The target is a DUF4160 domain-containing protein from Alphaproteobacteria.

Target sequence, possibly a single domain of the protein: MPTIVKIGNIAIQIYADDHNPPHFHVVTPDHEAAVLLDSLELMVGSMDRKSLKAALEWARDNKEQLINEWNRLNP

Starting nanobody, numbered sequentially along its chain: EVQLLESGGGEVQPGGSLRLSCAASGFTISTSLMSWYRQAPGKQREWVSTILESGSTSYAESVKGRFTISRDNAKNTLYLQMSSLRAEDTAVYYCATLDYNFRGGLILRRTYYWGQGTLVTVKP

Predicted starting complex, target first:
Amino acid sequence: MPTIVKIGNIAIQIYADDHNPPHFHVVTPDHEAAVLLDSLELMVGSMDRKSLKAALEWARDNKEQLINEWNRLNP
Amino acid sequence: EVQLLESGGGEVQPGGSLRLSCAASGFTISTSLMSWYRQAPGKQREWVSTILESGSTSYAESVKGRFTISRDNAKNTLYLQMSSLRAEDTAVYYCATLDYNFRGGLILRRTYYWGQGTLVTVKP
């Protein structure tokens, strides 16, 4: 499962052959959440507020990279 | 046991409207990710729309502005309002839910459950 970036103990990942709608995963040692790529809303799972905020700030600033990776892994 | 039962399909003229329903049992749709998919003859099943637990909605580009996903949590029923229908919308429409299982806070497994489908035919 390719990790796009690590932010401390936070990994942002995009899975290959995944379900729609387009999304990425925010993963820490104890929690995993899936986040919609388009709206950056929580799709499923849970994450502490601080880790989620950090992940979403990075995702907002790097949204084109995430979209390109989703499209490459989920053609 | 999870069961999904679609209804509301039929024949319609181009430009017409239909509302599809999906009665769910064995789980609560208000706390679930619910989707519509469709499969045209000779084609692979394609994603149409999703509504999240939060109520947020997403649509495939081909149906944006024409289709609206919604739900009635009291009736445990998912809907797809289709308008401005075109010949290319002809397909069997499937209701689906994606069941996430967690171990602790981590995703362990994801499983789709499907209905039997309801046929929508847009006449030429």

Nothing is measured in a lab: the structures are predictions, and each outcome reflects how the modelled interface scores.

Trial 1. How does the starting nanobody fare with Phe102Thr and Tyr112Ala, both in CDR3?

Result: It ranks far worse, so the start remains the working design. Before the edits, Phe102 lies against the target's Val44 and Gly45, and Tyr112 against its His19. The variant cannot be placed reliably on the target. Losing two aromatic rings may remove too much contact surface, but their separate costs are unknown.

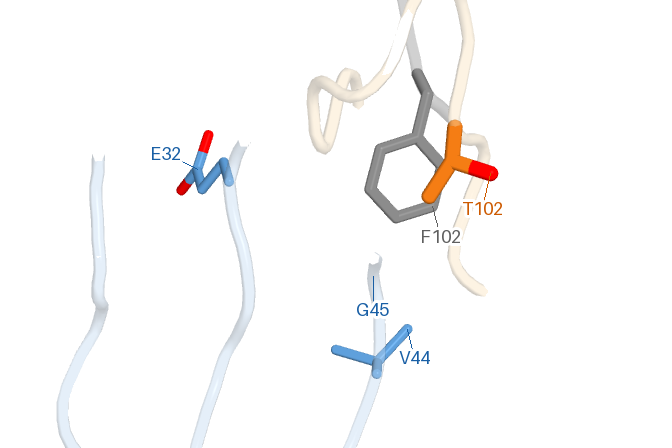
Phe102Thr, with the old side chain gray, the new one orange, and target residues Glu32, Val44 and Gly45 blue. In every panel, a dashed line is a polar contact in that particular model; the text follows the consensus of the predictions, so the two can differ.

Trial 2. What does Gly105Tyr do in CDR3?

Result: The variant underperforms in silico and is dropped. Like glycine, Tyr105 makes a main-chain hydrogen bond with the backbone of target Glu32. It adds contact with target His31, but the binder's Phe102 loses touch with target Val44. A bulky residue in place of flexible glycine may shift the loop.

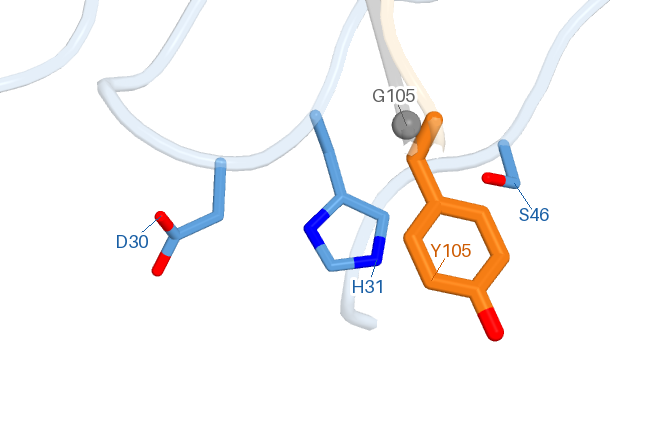
Gly105Tyr with target Asp30, His31 and Ser46.

Trial 3. What follows from pairing Ile29Val in CDR1 with Arg110Lys in CDR3?

Result: The pair outperforms the start in silico and enters the working design. Binder position 29 has no consistent target contact with either residue. Lys110 preserves arginine's salt bridge to target Asp18 and also rests against His19 in the same target loop. Lysine's slimmer tip may fit better while supplying the same charge, though neither edit is tested alone.

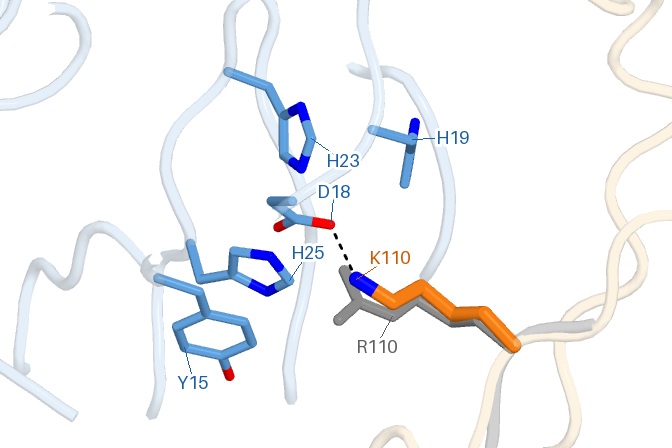
Arg110Lys with target Tyr15, Asp18, His19, His23 and His25.

Trial 4. How do Thr50Asn and Leu52Tyr, both in CDR2, affect the working design?

Result: They are predicted to be severely damaging and are not kept. Thr50 ordinarily meets the target's Pro21, and Leu52 its Leu36 and Met43. No trustworthy arrangement of the complex emerges after the edits. A polar amide and a large phenol ring may suit this nonpolar patch poorly, but either or both could be responsible.

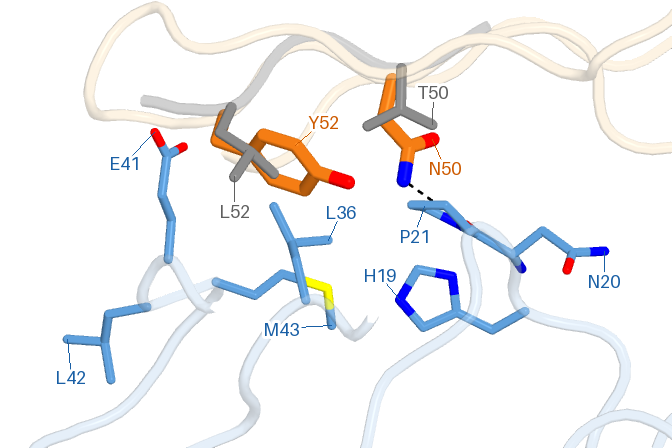
Leu52Tyr and Thr50Asn with target residues including Pro21, Leu36 and Met43.

Trial 5. Where does Leu33Ile, in CDR1, rank?

Result: It ranks about level with the working design, which keeps leucine. Leu33 sits against target Met43, whereas Ile33 only grazes that residue and its neighbor Val44. The two side chains are hydrophobic and equal in size, and the exact fit here seems to matter little.

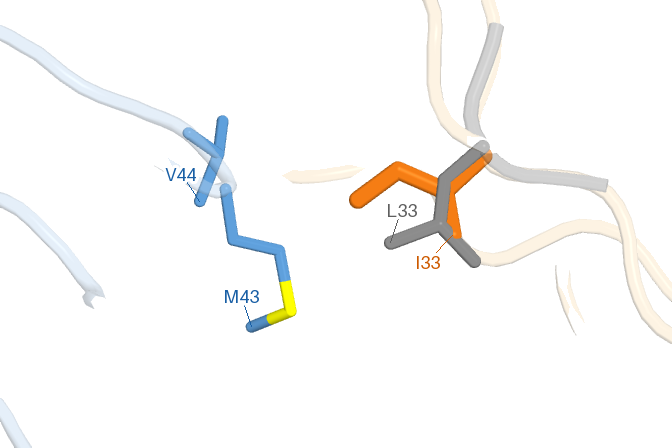
Leu33Ile with target Met43 and Val44.

Trial 6. What happens when CDR3 takes Gly105Leu and Leu106Gln together?

Result: The variant is far inferior by the score and is set aside. Leu105 retains the backbone hydrogen bond with target Glu32 and touches target His31. Gln106 trades leucine's contacts with the target's Asp30, His31 and Glu32 for a hydrogen bond to its Thr28 backbone. That bond may not repay the lost packing, although replacing glycine could also contribute.

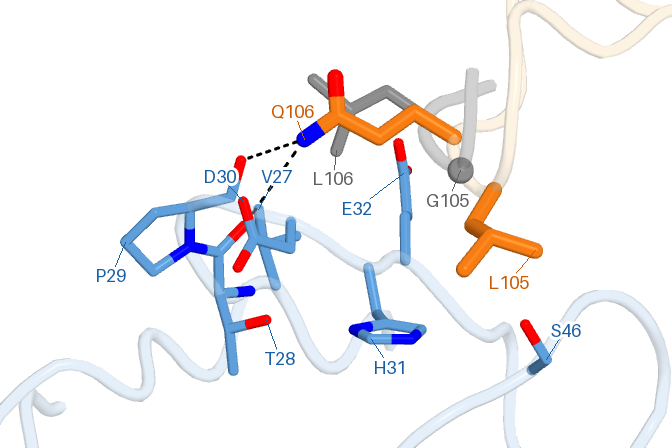
Leu106Gln and Gly105Leu with target residues including Thr28, Asp30, His31 and Glu32.

Trial 7. What is the effect of Thr57Leu with Ser58Val in CDR2?

Result: The combination is predicted to be advantageous, and both edits are carried forward. Binder residue 57 makes no lasting contact with the target before or after. Val58 meets target Pro21, as serine does. A nonpolar side chain plausibly suits the proline ring better than a hydroxyl, but the gain belongs to the pair.

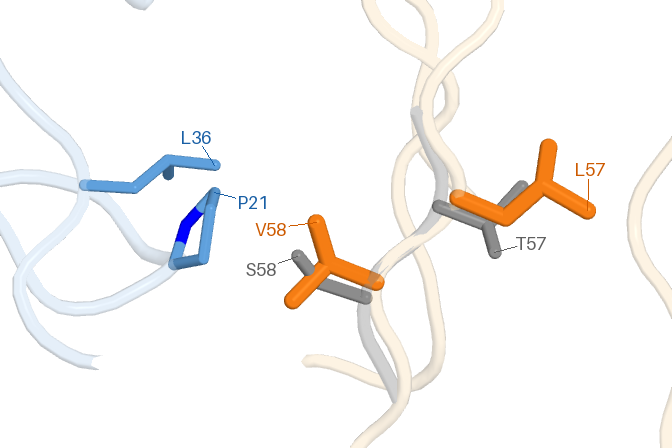
Ser58Val and Thr57Leu with target Pro21 and Leu36.

Trial 8. How does Leu106Val, in CDR3, compare with the working design?

Result: It ranks worse, so leucine stays. In the current working design Leu106 touches target Asp30 and His31, while Val106 touches target His31 and Glu32. Valine is shorter and branches nearer the backbone, so it may lack the reach to cover the target loop at Asp30.

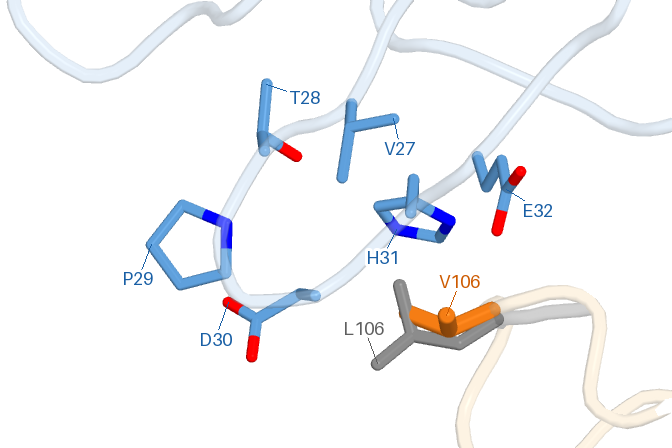
Leu106Val with the target stretch from Val27 to Glu32.

Trial 9. What comes of combining Leu52Tyr in CDR2 with Leu98Asn in CDR3?

Result: The variant underperforms in silico by a wide margin and is discarded. The original leucines contact the target at Leu36 and Met43 (from position 52) and at His19 (from position 98). The new complex is too uncertain for its contacts to be read. Leu52Tyr also appears in trial 4, which casts suspicion on it without clearing Leu98Asn.

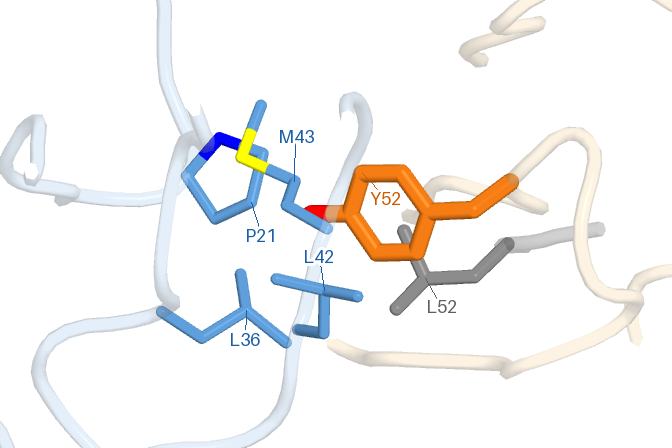
Leu52Tyr with target Pro21, Leu36, Leu42 and Met43.

Trial 10. How does the design respond to Tyr112Gln in CDR3?

Result: The edit is predicted to be tolerated, with no real change in rank, and is not adopted. Gln112 takes over tyrosine's contact with target His19. Elsewhere, binder Tyr100 loses its hydrogen bond to that histidine, while binder Trp47 and Val58 gain contacts with target Pro22 and Leu36, respectively. These shifts may cancel out, and a ring at 112 appears dispensable.

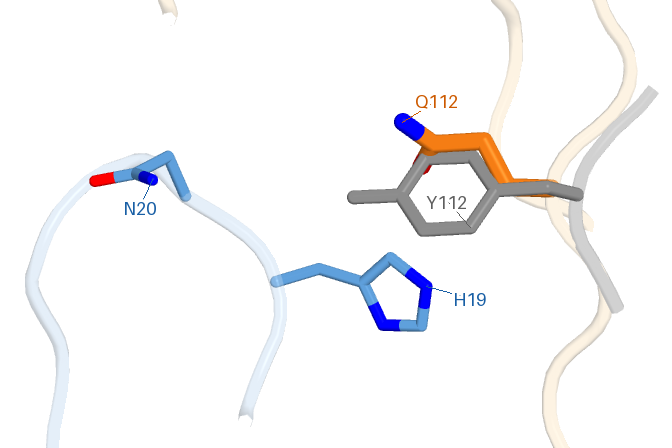
Tyr112Gln with target His19 and Asn20.

Trial 11. What does Leu52Phe do on its own in CDR2?

Result: It ranks far worse, and Leu52 is retained. Phenylalanine keeps leucine's contacts with target Leu36 and Met43 and adds target Pro21, so lost contact does not explain the drop. Together with the two Leu52Tyr variants, this suggests that an aromatic ring is too bulky or rigid here, even without a hydroxyl.

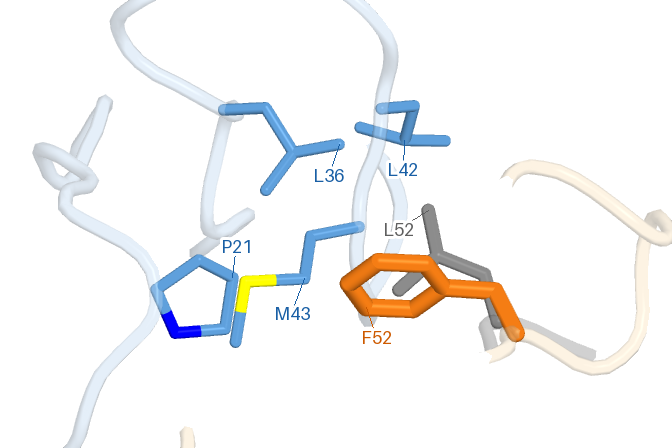
Leu52Phe with target Pro21, Leu36, Leu42 and Met43.

Trial 12. How does Ile107Tyr fare in CDR3?

Result: By the score it is inferior, leaving the working design unchanged. Both residues lie against target Glu32 and hydrogen-bond to it through their backbone. The contacts offer no explanation, though isoleucine's branched shape may better support the local backbone conformation.

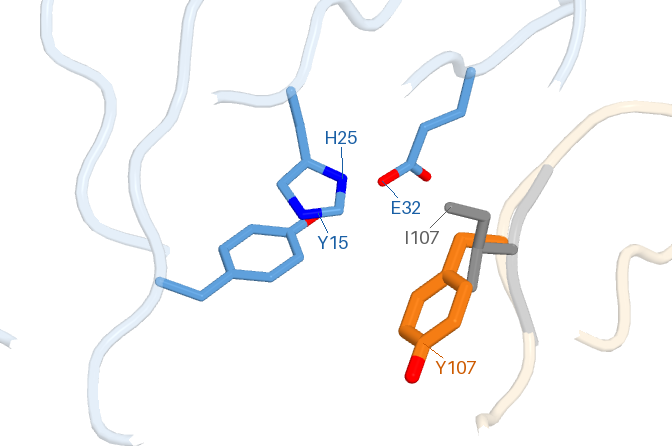
Ile107Tyr with target Tyr15, His25 and Glu32.

Trial 13. What is the outcome of Leu98Val in CDR3?

Result: This variant is superior by the score and becomes the working design. Leucine and valine both contact target His19, so no new partner accounts for the gain. The smaller hydrophobic side chain may let the histidine settle more comfortably against the binder.

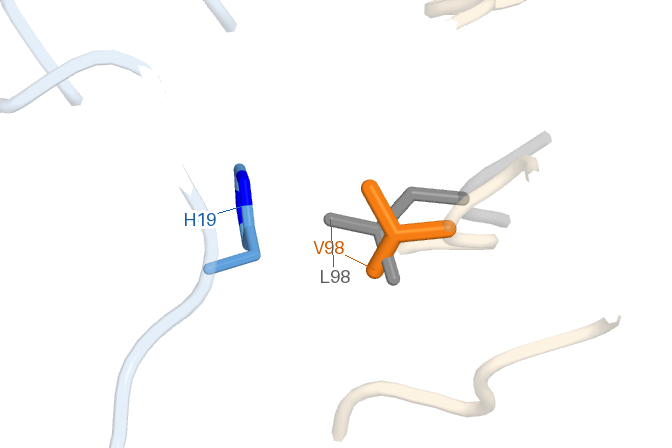
Leu98Val with target His19.

Trial 14. What changes with Lys110His in CDR3?

Result: The edit is predicted to be highly damaging, and lysine stays. His110 touches target His19, but lysine's salt bridge to target Asp18 is gone. A new hydrogen bond from binder Tyr112 to the backbone of target Asn20 does not compensate. Histidine is shorter and mostly uncharged at neutral pH, so it is probably a poor partner for the aspartate.

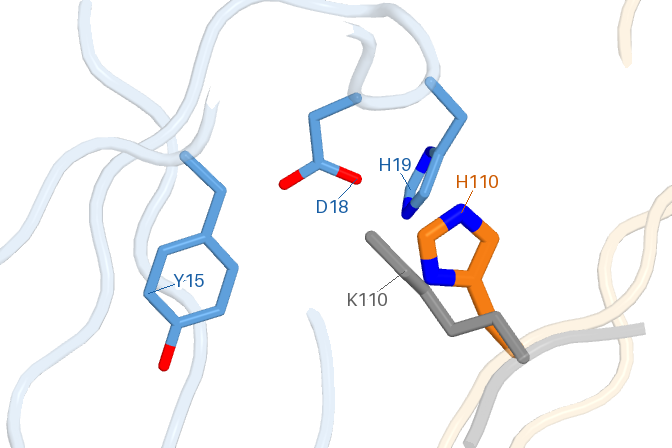
Lys110His with target Tyr15, Asp18 and His19.

Trial 15. Where do Phe102Tyr and Tyr112Asn, both in CDR3, leave the design?

Result: It is about equal by the score, and neither edit is carried forward. Phe102 covers target Val44 and Gly45, whereas Tyr102 keeps only the glycine contact and adds a hydrogen bond to its backbone. Asn112 merely brushes target His19, against which tyrosine rests. The contrast with trial 1 suggests that a ring at 102 matters, although the edits at 112 also differ.

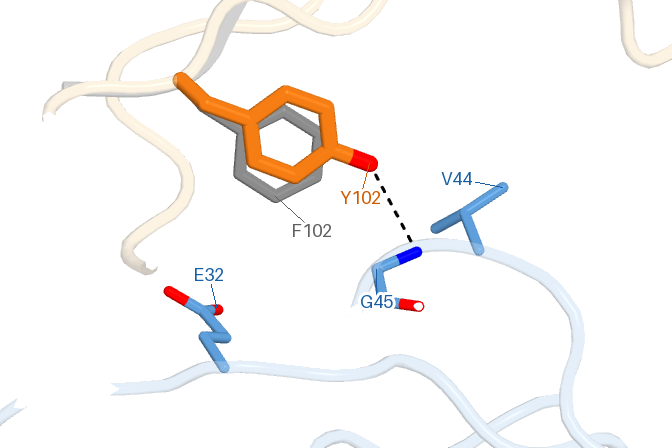
Phe102Tyr with target Glu32, Val44 and Gly45.

Trial 16. How does Tyr112Trp, in CDR3, rank?

Result: It ranks far worse, so tyrosine is kept. Both side chains lean on target His19, leaving the drop unexplained by contacts. Since smaller glutamine is tolerated here, tryptophan's double ring may simply be too large.

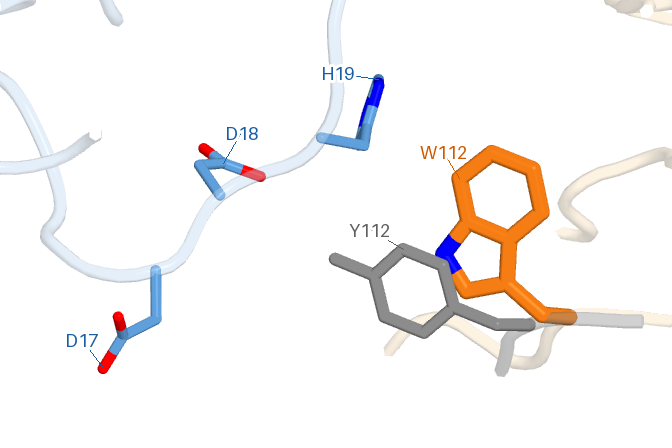
Tyr112Trp with target Asp17, Asp18 and His19.

The best design overall is the one from trial 13, carrying Ile29Val, Thr57Leu, Ser58Val, Leu98Val and Arg110Lys. It ranks far better than the start, and its interface is predicted with confidence.

Final sequence: EVQLLESGGGEVQPGGSLRLSCAASGFTVSTSLMSWYRQAPGKQREWVSTILESGSLVYAESVKGRFTISRDNAKNTLYLQMSSLRAEDTAVYYCATVDYNFRGGLILRKTYYWGQGTLVTVKP

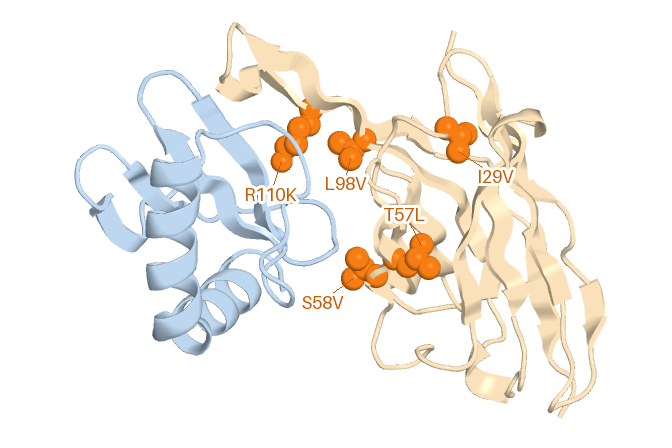
The whole final complex, with the target pale blue, the binder pale orange, and side chains that differ from the start as orange spheres.

The predictions favor a binder that closely surrounds the target loop from Asp18 to Pro21. Target Asp18 calls for a long, positively charged side chain at binder position 110, lysine in the best design. Target His19 is met by the binder's Val98, which is preferred to leucine, by a hydrogen-bonding Tyr100, and by position 112, where tyrosine or glutamine serves. The binder's Trp47, Thr50 and Val58 gather around target Pro21, while its framework Tyr37 hydrogen-bonds to the backbone of target Asn20.

On the target's hydrophobic surface at Leu36, Met43 and Val44, the models favor leucine at binder position 52, leucine or isoleucine at 33, and probably an aromatic ring at 102. Nearby, binder Ser56 hydrogen-bonds to target Glu41. Along target Asp30 to Glu32, the preferred binder run is Gly105, Leu106 and Ile107, combining backbone hydrogen bonds with aliphatic packing.

The predictions argue against aromatic residues at binder position 52, tryptophan at 112, tyrosine at 107, bulk at 105, shortening Leu106 and losing the charge at 110. An added contact is no assurance of a better rank, and at this site fit appears to count for more than side-chain size.